Target, an ASCH/PUA domain-containing protein from Bacilli: MTIHELKILPEYYRAIIKGRKTFEVRKNDRNFKVGDCLILKEFKDEKYTGWKITVEVTYITDYEQKEEYVVMGIRLLKNTVHEWE

Starting minibinder, 94 residues: DDDIEFKFLEELKDKMEKVKKKHPGASLRARIFETDKNGKFTGIFTFIFVKGNKFVRLKDKSKETSSSDEDIAKVYDEGRKLLKKFIKEVDALQ

The target's site spans a helix bearing Arg14, Ile17 and Lys18, a strand bearing Trp51, and another strand running from Thr80 to Trp84. The binder meets it with its first helix and first strand. All structures and binding effects here come from computation, and none has been measured. Each candidate makes one or more swaps in the incumbent, the best binder so far.

What does Leu12Val do in the binder's first helix?

Prediction: Affinity rises, and the swap is kept. Both side chains rest against target Trp51. The smaller valine may fit the ring better, though the contacts alone do not explain the gain.

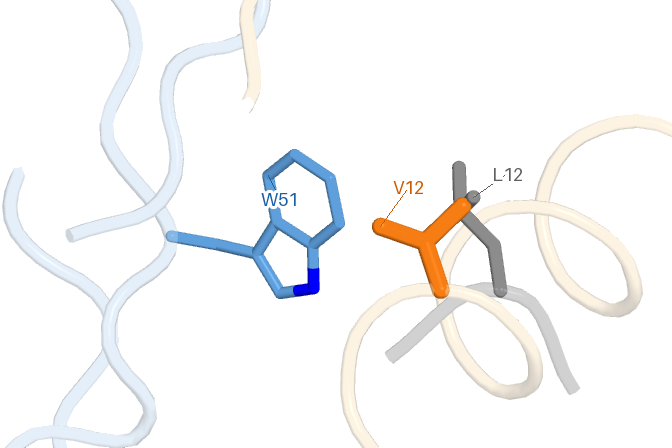
Leu12Val beside target Trp51, with the old side chain gray, the new one orange and the target blue. Dashes in these pictures mark polar contacts in a single prediction; the discussion ignores those that don't recur across predictions.

How does Arg29Glu fare in the first strand?

Prediction: Binding is weaker. Arginine forms a salt bridge with target Glu85, whereas glutamate lies against target Val81 and Glu83, bringing two negative charges together. The binder shifts and gains some contacts while losing others, but repulsion in place of attraction probably accounts for the loss.

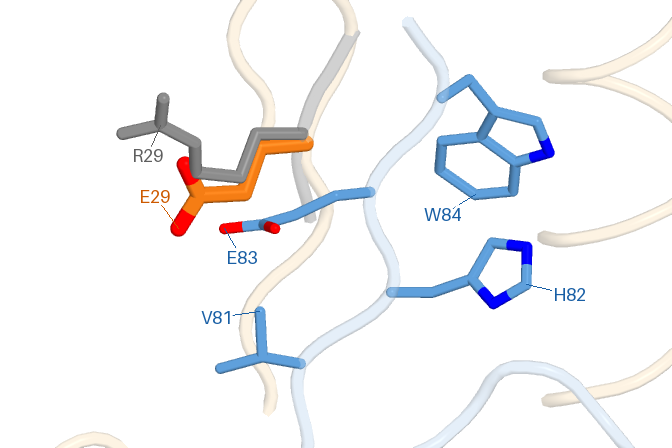
Arg29Glu with target Val81 to Trp84, the old binder overlaid on the new pose.

What comes of Asp1Tyr + Val12Ala + Leu28Arg + Phe33Ile?

Prediction: A large loss, with no reliable placement of the binder. In the incumbent, Asp1 pairs with target Arg14, Val12 meets Trp51, Leu28 grazes Trp84 and Glu85, and Phe33 meets Val81. This candidate cannot show which swap is responsible.

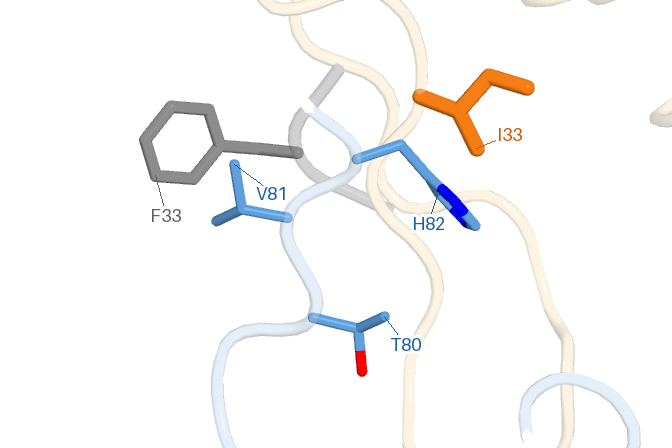
Phe33Ile with target Thr80, Val81 and His82, the variant overlaid on the earlier pose.

What about Asp36Tyr, further along the first strand?

Prediction: The swap is harmless, and the incumbent stays. Aspartate only brushes target Lys78 and Asn79, and tyrosine finds no lasting partner, so this position seems to contribute little.

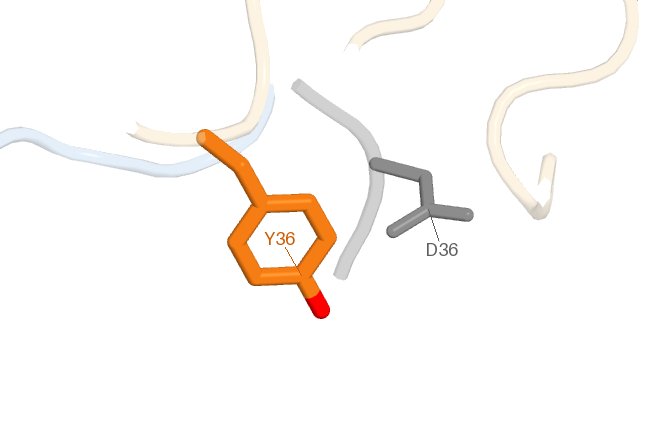
Asp36Tyr, with the old binder overlaid on the new pose.

How does the same strand respond to Ile32Ser?

Prediction: Binding is about unchanged, and Ile32 stays. Serine gives up the packing against target Trp51 but retains the backbone hydrogen bond to His82. That bond needs no particular side chain and may be the more important contact here.

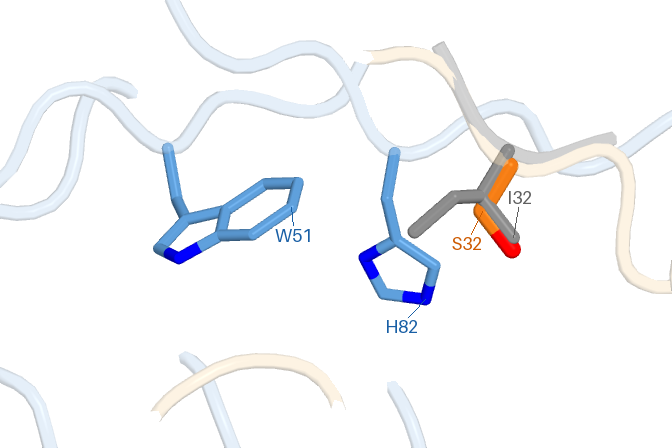
Ile32Ser beside target Trp51 and His82.

What happens with Leu9His in the first helix?

Prediction: Affinity falls. Histidine keeps leucine's packing and backbone hydrogen bond with target Trp51 and also reaches His82, while binder Asp1 loses its salt bridge to target Arg14. An added contact need not mean a better fit.

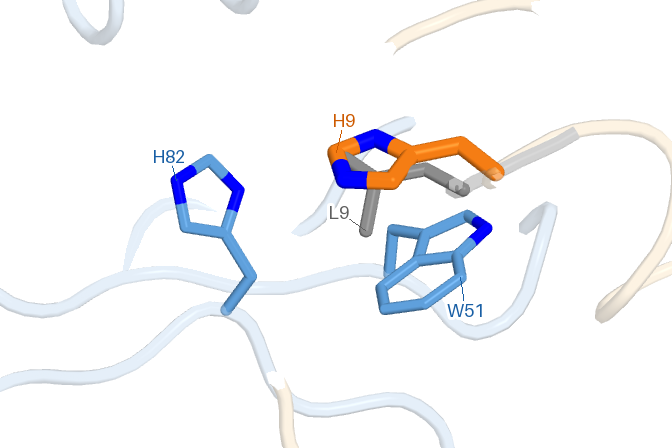
Leu9His beside target Trp51 and His82.

Where does Phe6Asp + Lys13Gly + Glu34Asp + Thr35Ile lead?

Prediction: The combination is harmful. In the helix, Phe6 covers target Arg14, Ile17 and Lys18, and Lys13 lies against Thr49 and Trp84; their replacements hardly reach the target. In the strand, Glu34's hydrogen bonds to target Thr80 and His82 disappear, as do Thr35's to the backbone of Lys78 and Thr80. Binder Asp1 also loses its salt bridge. With so many changes, no single swap can be blamed.

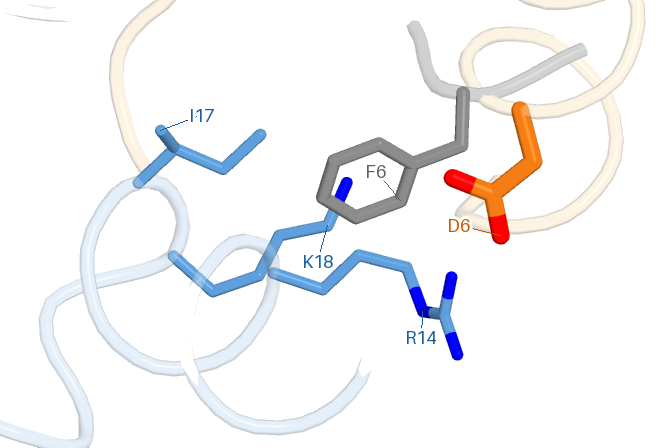
Phe6Asp with target Arg14, Ile17 and Lys18.

What is the effect of Leu9Asn?

Prediction: Binding weakens. Asparagine preserves both contacts with target Trp51, but binder Phe6 parts from target Lys18, and binder Lys13 from target Trp84. Position 9 may influence how the whole helix sits.

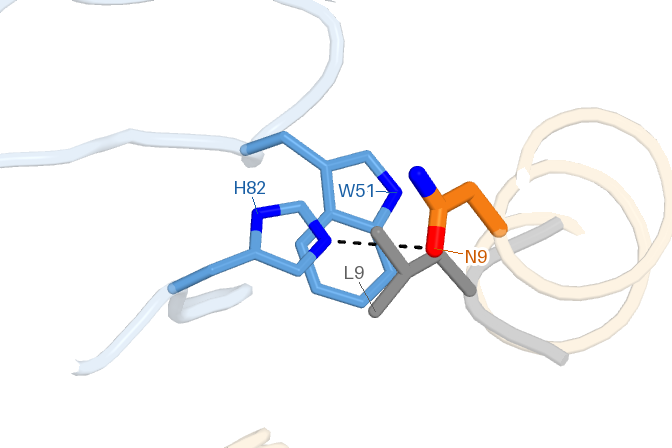
Leu9Asn beside target Trp51 and His82.

And Leu9Ile?

Prediction: Affinity falls sharply, and no dependable bound arrangement emerges. Isoleucine is as hydrophobic as leucine but branches closer to the backbone. That shape may sit poorly against target Trp51 in this particular incumbent, though there are no new contacts to confirm it.

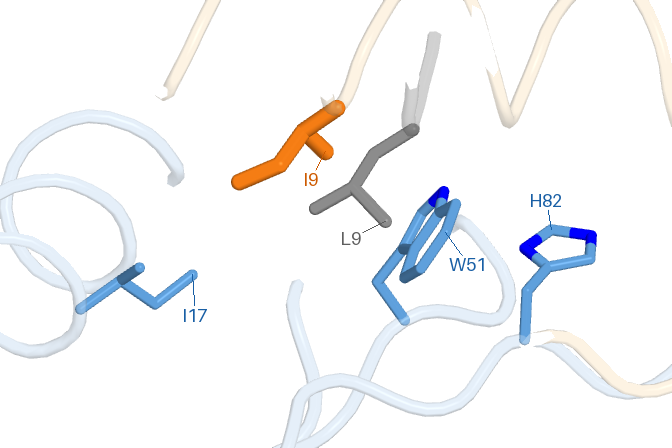
Leu9Ile with target Ile17, Trp51 and His82.

What does Phe33Ile do on its own?

Prediction: A gain, and Ile33 joins Val12 in the incumbent. Both residues touch target Val81, so the contacts offer no clear cause, although isoleucine's preference for strands may help. The earlier loss in a candidate containing this swap probably arose from its companions or from the combination.

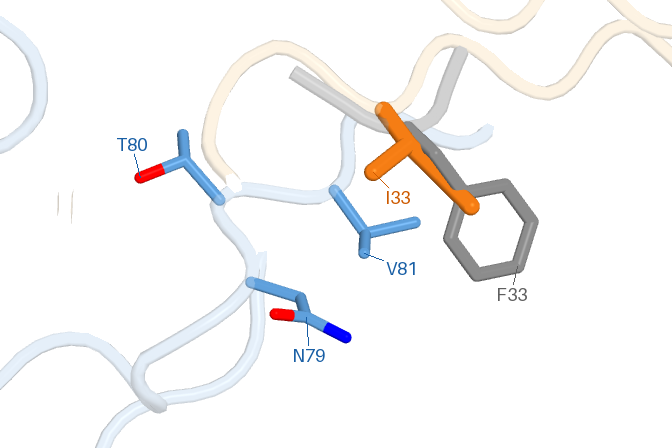
Phe33Ile with target Asn79, Thr80 and Val81.

How does Glu10Asp + Lys13Gly + Leu28Val + Asp60Lys compare?

Prediction: Binding is stronger, and all four swaps carry forward. Asp10 forms a salt bridge with target Arg14, where glutamate had no steady partner, and Val28 settles against target Trp84, which leucine only grazed. Gly13 surrenders lysine's packing against target Thr49, Trp51 and Trp84, and binder Lys37 loses a backbone hydrogen bond to target Asn79. Position 60, in the third strand, makes no lasting target contact either way. The new contacts plausibly outweigh the losses, but no swap is tested alone.

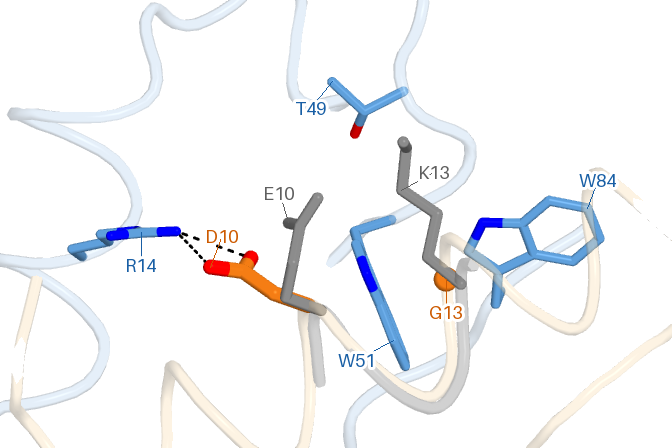
Lys13Gly and Glu10Asp with target Arg14, Thr49, Trp51 and Trp84.

What follows from Asp3Glu + Met16Ile + Lys20Tyr + Ala30Trp?

Prediction: The set is very harmful, leaving the binder's position uncertain. In the incumbent, Asp3 pairs with target Lys18. The other three converge on target Trp84, Met16 and Lys20 through packing and Ala30 through a backbone hydrogen bond. Two added aromatic rings could crowd that tryptophan, though the individual effects are unknown.

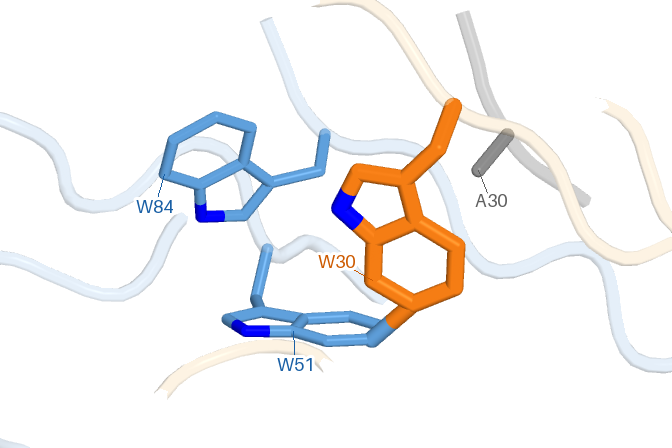
Ala30Trp with target Trp51 and Trp84.

What does Val28Arg do in the first strand?

Prediction: A large loss, with no trustworthy bound structure. Valine offers target Trp84 a compact nonpolar surface, which a long, charged arginine probably cannot supply. The earlier candidate with Arg28 suffers a similar predicted loss.

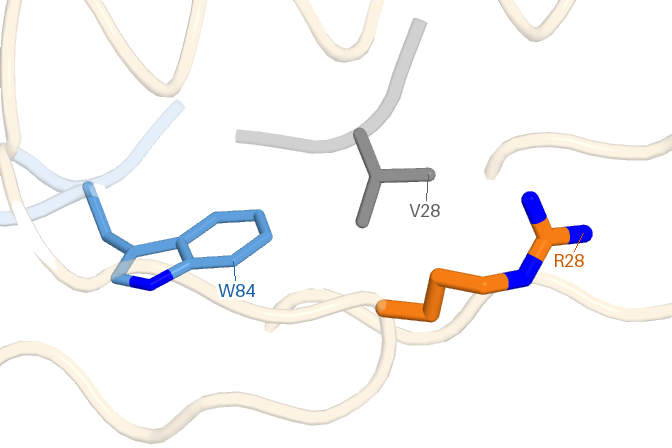
Val28Arg beside target Trp84, the variant overlaid on the earlier pose.

How does the first helix take Phe6Tyr?

Prediction: Affinity falls. Tyrosine keeps target Arg14, touches Tyr13 and hydrogen-bonds to Glu42, but leaves Ile17 and Lys18. Binder Glu5 loses its salt bridge to target Lys18, and binder Glu34 its hold on target His82. The hydroxyl seems to draw the ring off its patch, at a cost that contacts gained elsewhere do not repay.

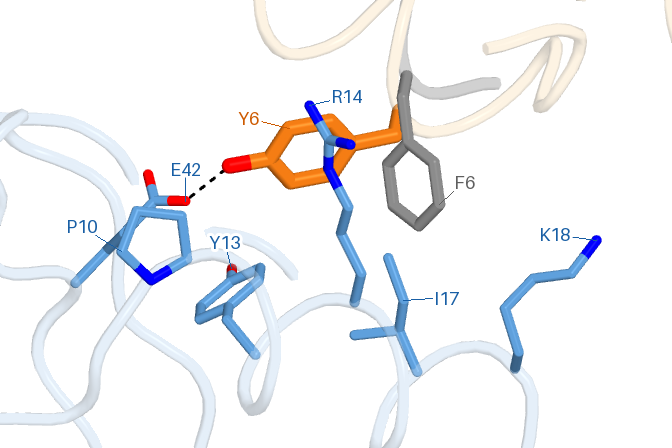
Phe6Tyr with target Tyr13, Arg14, Ile17, Lys18 and Glu42.

What about Leu9Lys?

Prediction: The swap is harmless but is not kept. Lysine retains leucine's contacts with target Trp51 and His82, reaches Tyr13 and forms a salt bridge with Glu42. Other contacts rearrange, including loss of the bridge from binder Asp1 to target Arg14, so gains and losses may cancel.

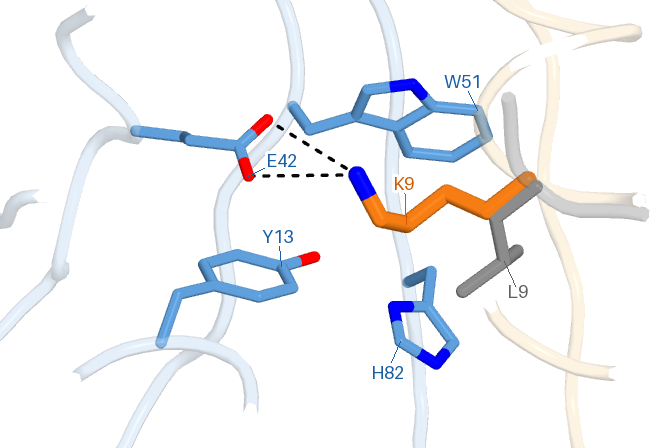
Leu9Lys with target Tyr13, Glu42, Trp51 and His82.

What results from Glu5Gln + Leu9Ala + Asp10Leu + Glu34Met?

Prediction: Binding is much weaker. Gln5 and Leu10 cannot form the salt bridges to target Lys18 and Arg14, and binder Asp1 loses its bridge too. Binder positions 5, 9 and 34 all let go of target His82, although backbone hydrogen bonds to Trp51 and Thr80 survive. Removing acids opposite a positive patch is a likely contributor, but it cannot be separated from the lost packing.

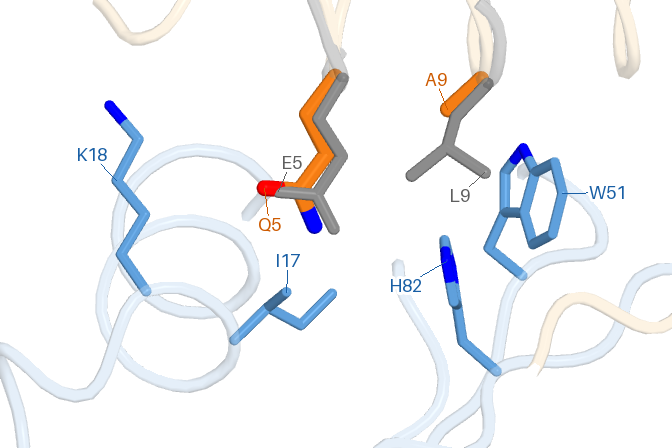
Leu9Ala and Glu5Gln with target Ile17, Lys18, Trp51 and His82.

What does Leu9Ile do in the present incumbent?

Prediction: The swap is helpful and is kept. Isoleucine still lies against target Trp51 and His82, without leucine's backbone hydrogen bond. Binder Ile33 and Thr35 gain contacts with target Asn79, while Glu34 releases target His82 and Thr35 releases Thr80. These exchanges do not clearly explain the gain. The same swap brings a large predicted loss before the changes at positions 10, 13, 28, 33 and 60, so its effect appears to depend on the surrounding sequence.

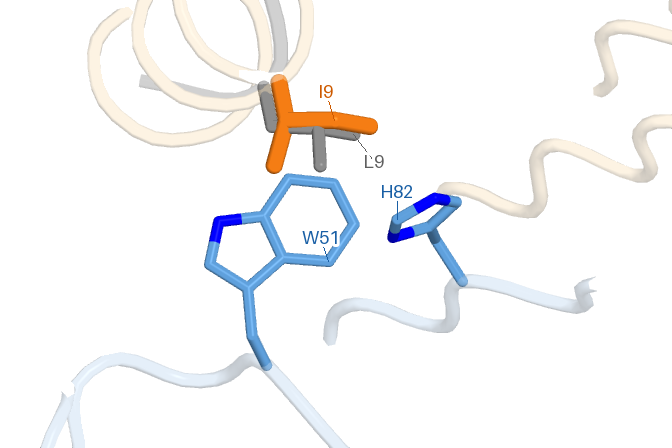
Leu9Ile beside target Trp51 and His82.

The best design overall carries Leu9Ile + Glu10Asp + Leu12Val + Lys13Gly + Leu28Val + Phe33Ile + Asp60Lys, and its predicted binding is far stronger than that of the start.

Its sequence: DDDIEFKFIDEVGDKMEKVKKKHPGASVRARIIETDKNGKFTGIFTFIFVKGNKFVRLKKKSKETSSSDEDIAKVYDEGRKLLKKFIKEVDALQ

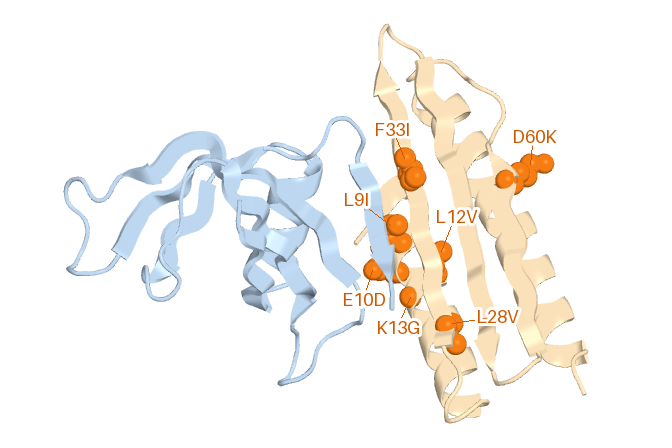
The final complex, with the target pale blue, the binder pale orange and side chains that differ from the start as orange spheres.

Against this target, the predictions favor a binder that combines acidic residues, close nonpolar packing and strand pairing. Binder Asp1 and Asp10 face target Arg14, Asp3 and Glu5 face Lys18, and Phe6 covers both basic residues along with Ile17. Target Trp51 is met by binder Val12 and Ile9, although the choice at position 9 needs checking in each new sequence. Target Trp84 is met by a compact Val28, together with Met16 and Lys20. The backbones of binder positions 30, 32 and 34 pair with target Trp84, His82 and Thr80, and isoleucine is preferred to phenylalanine at 33, beside target Val81. The side chains at 32 and 36 appear more forgiving.

In the binder, the predictions argue against arginine at 28, glutamate at 29 near target Glu83, tyrosine at 6, and histidine or asparagine at 9. Less certainly, because the evidence comes from combined swaps, they also disfavor adding bulky rings around target Trp84 and removing the acids that face target Arg14 and Lys18.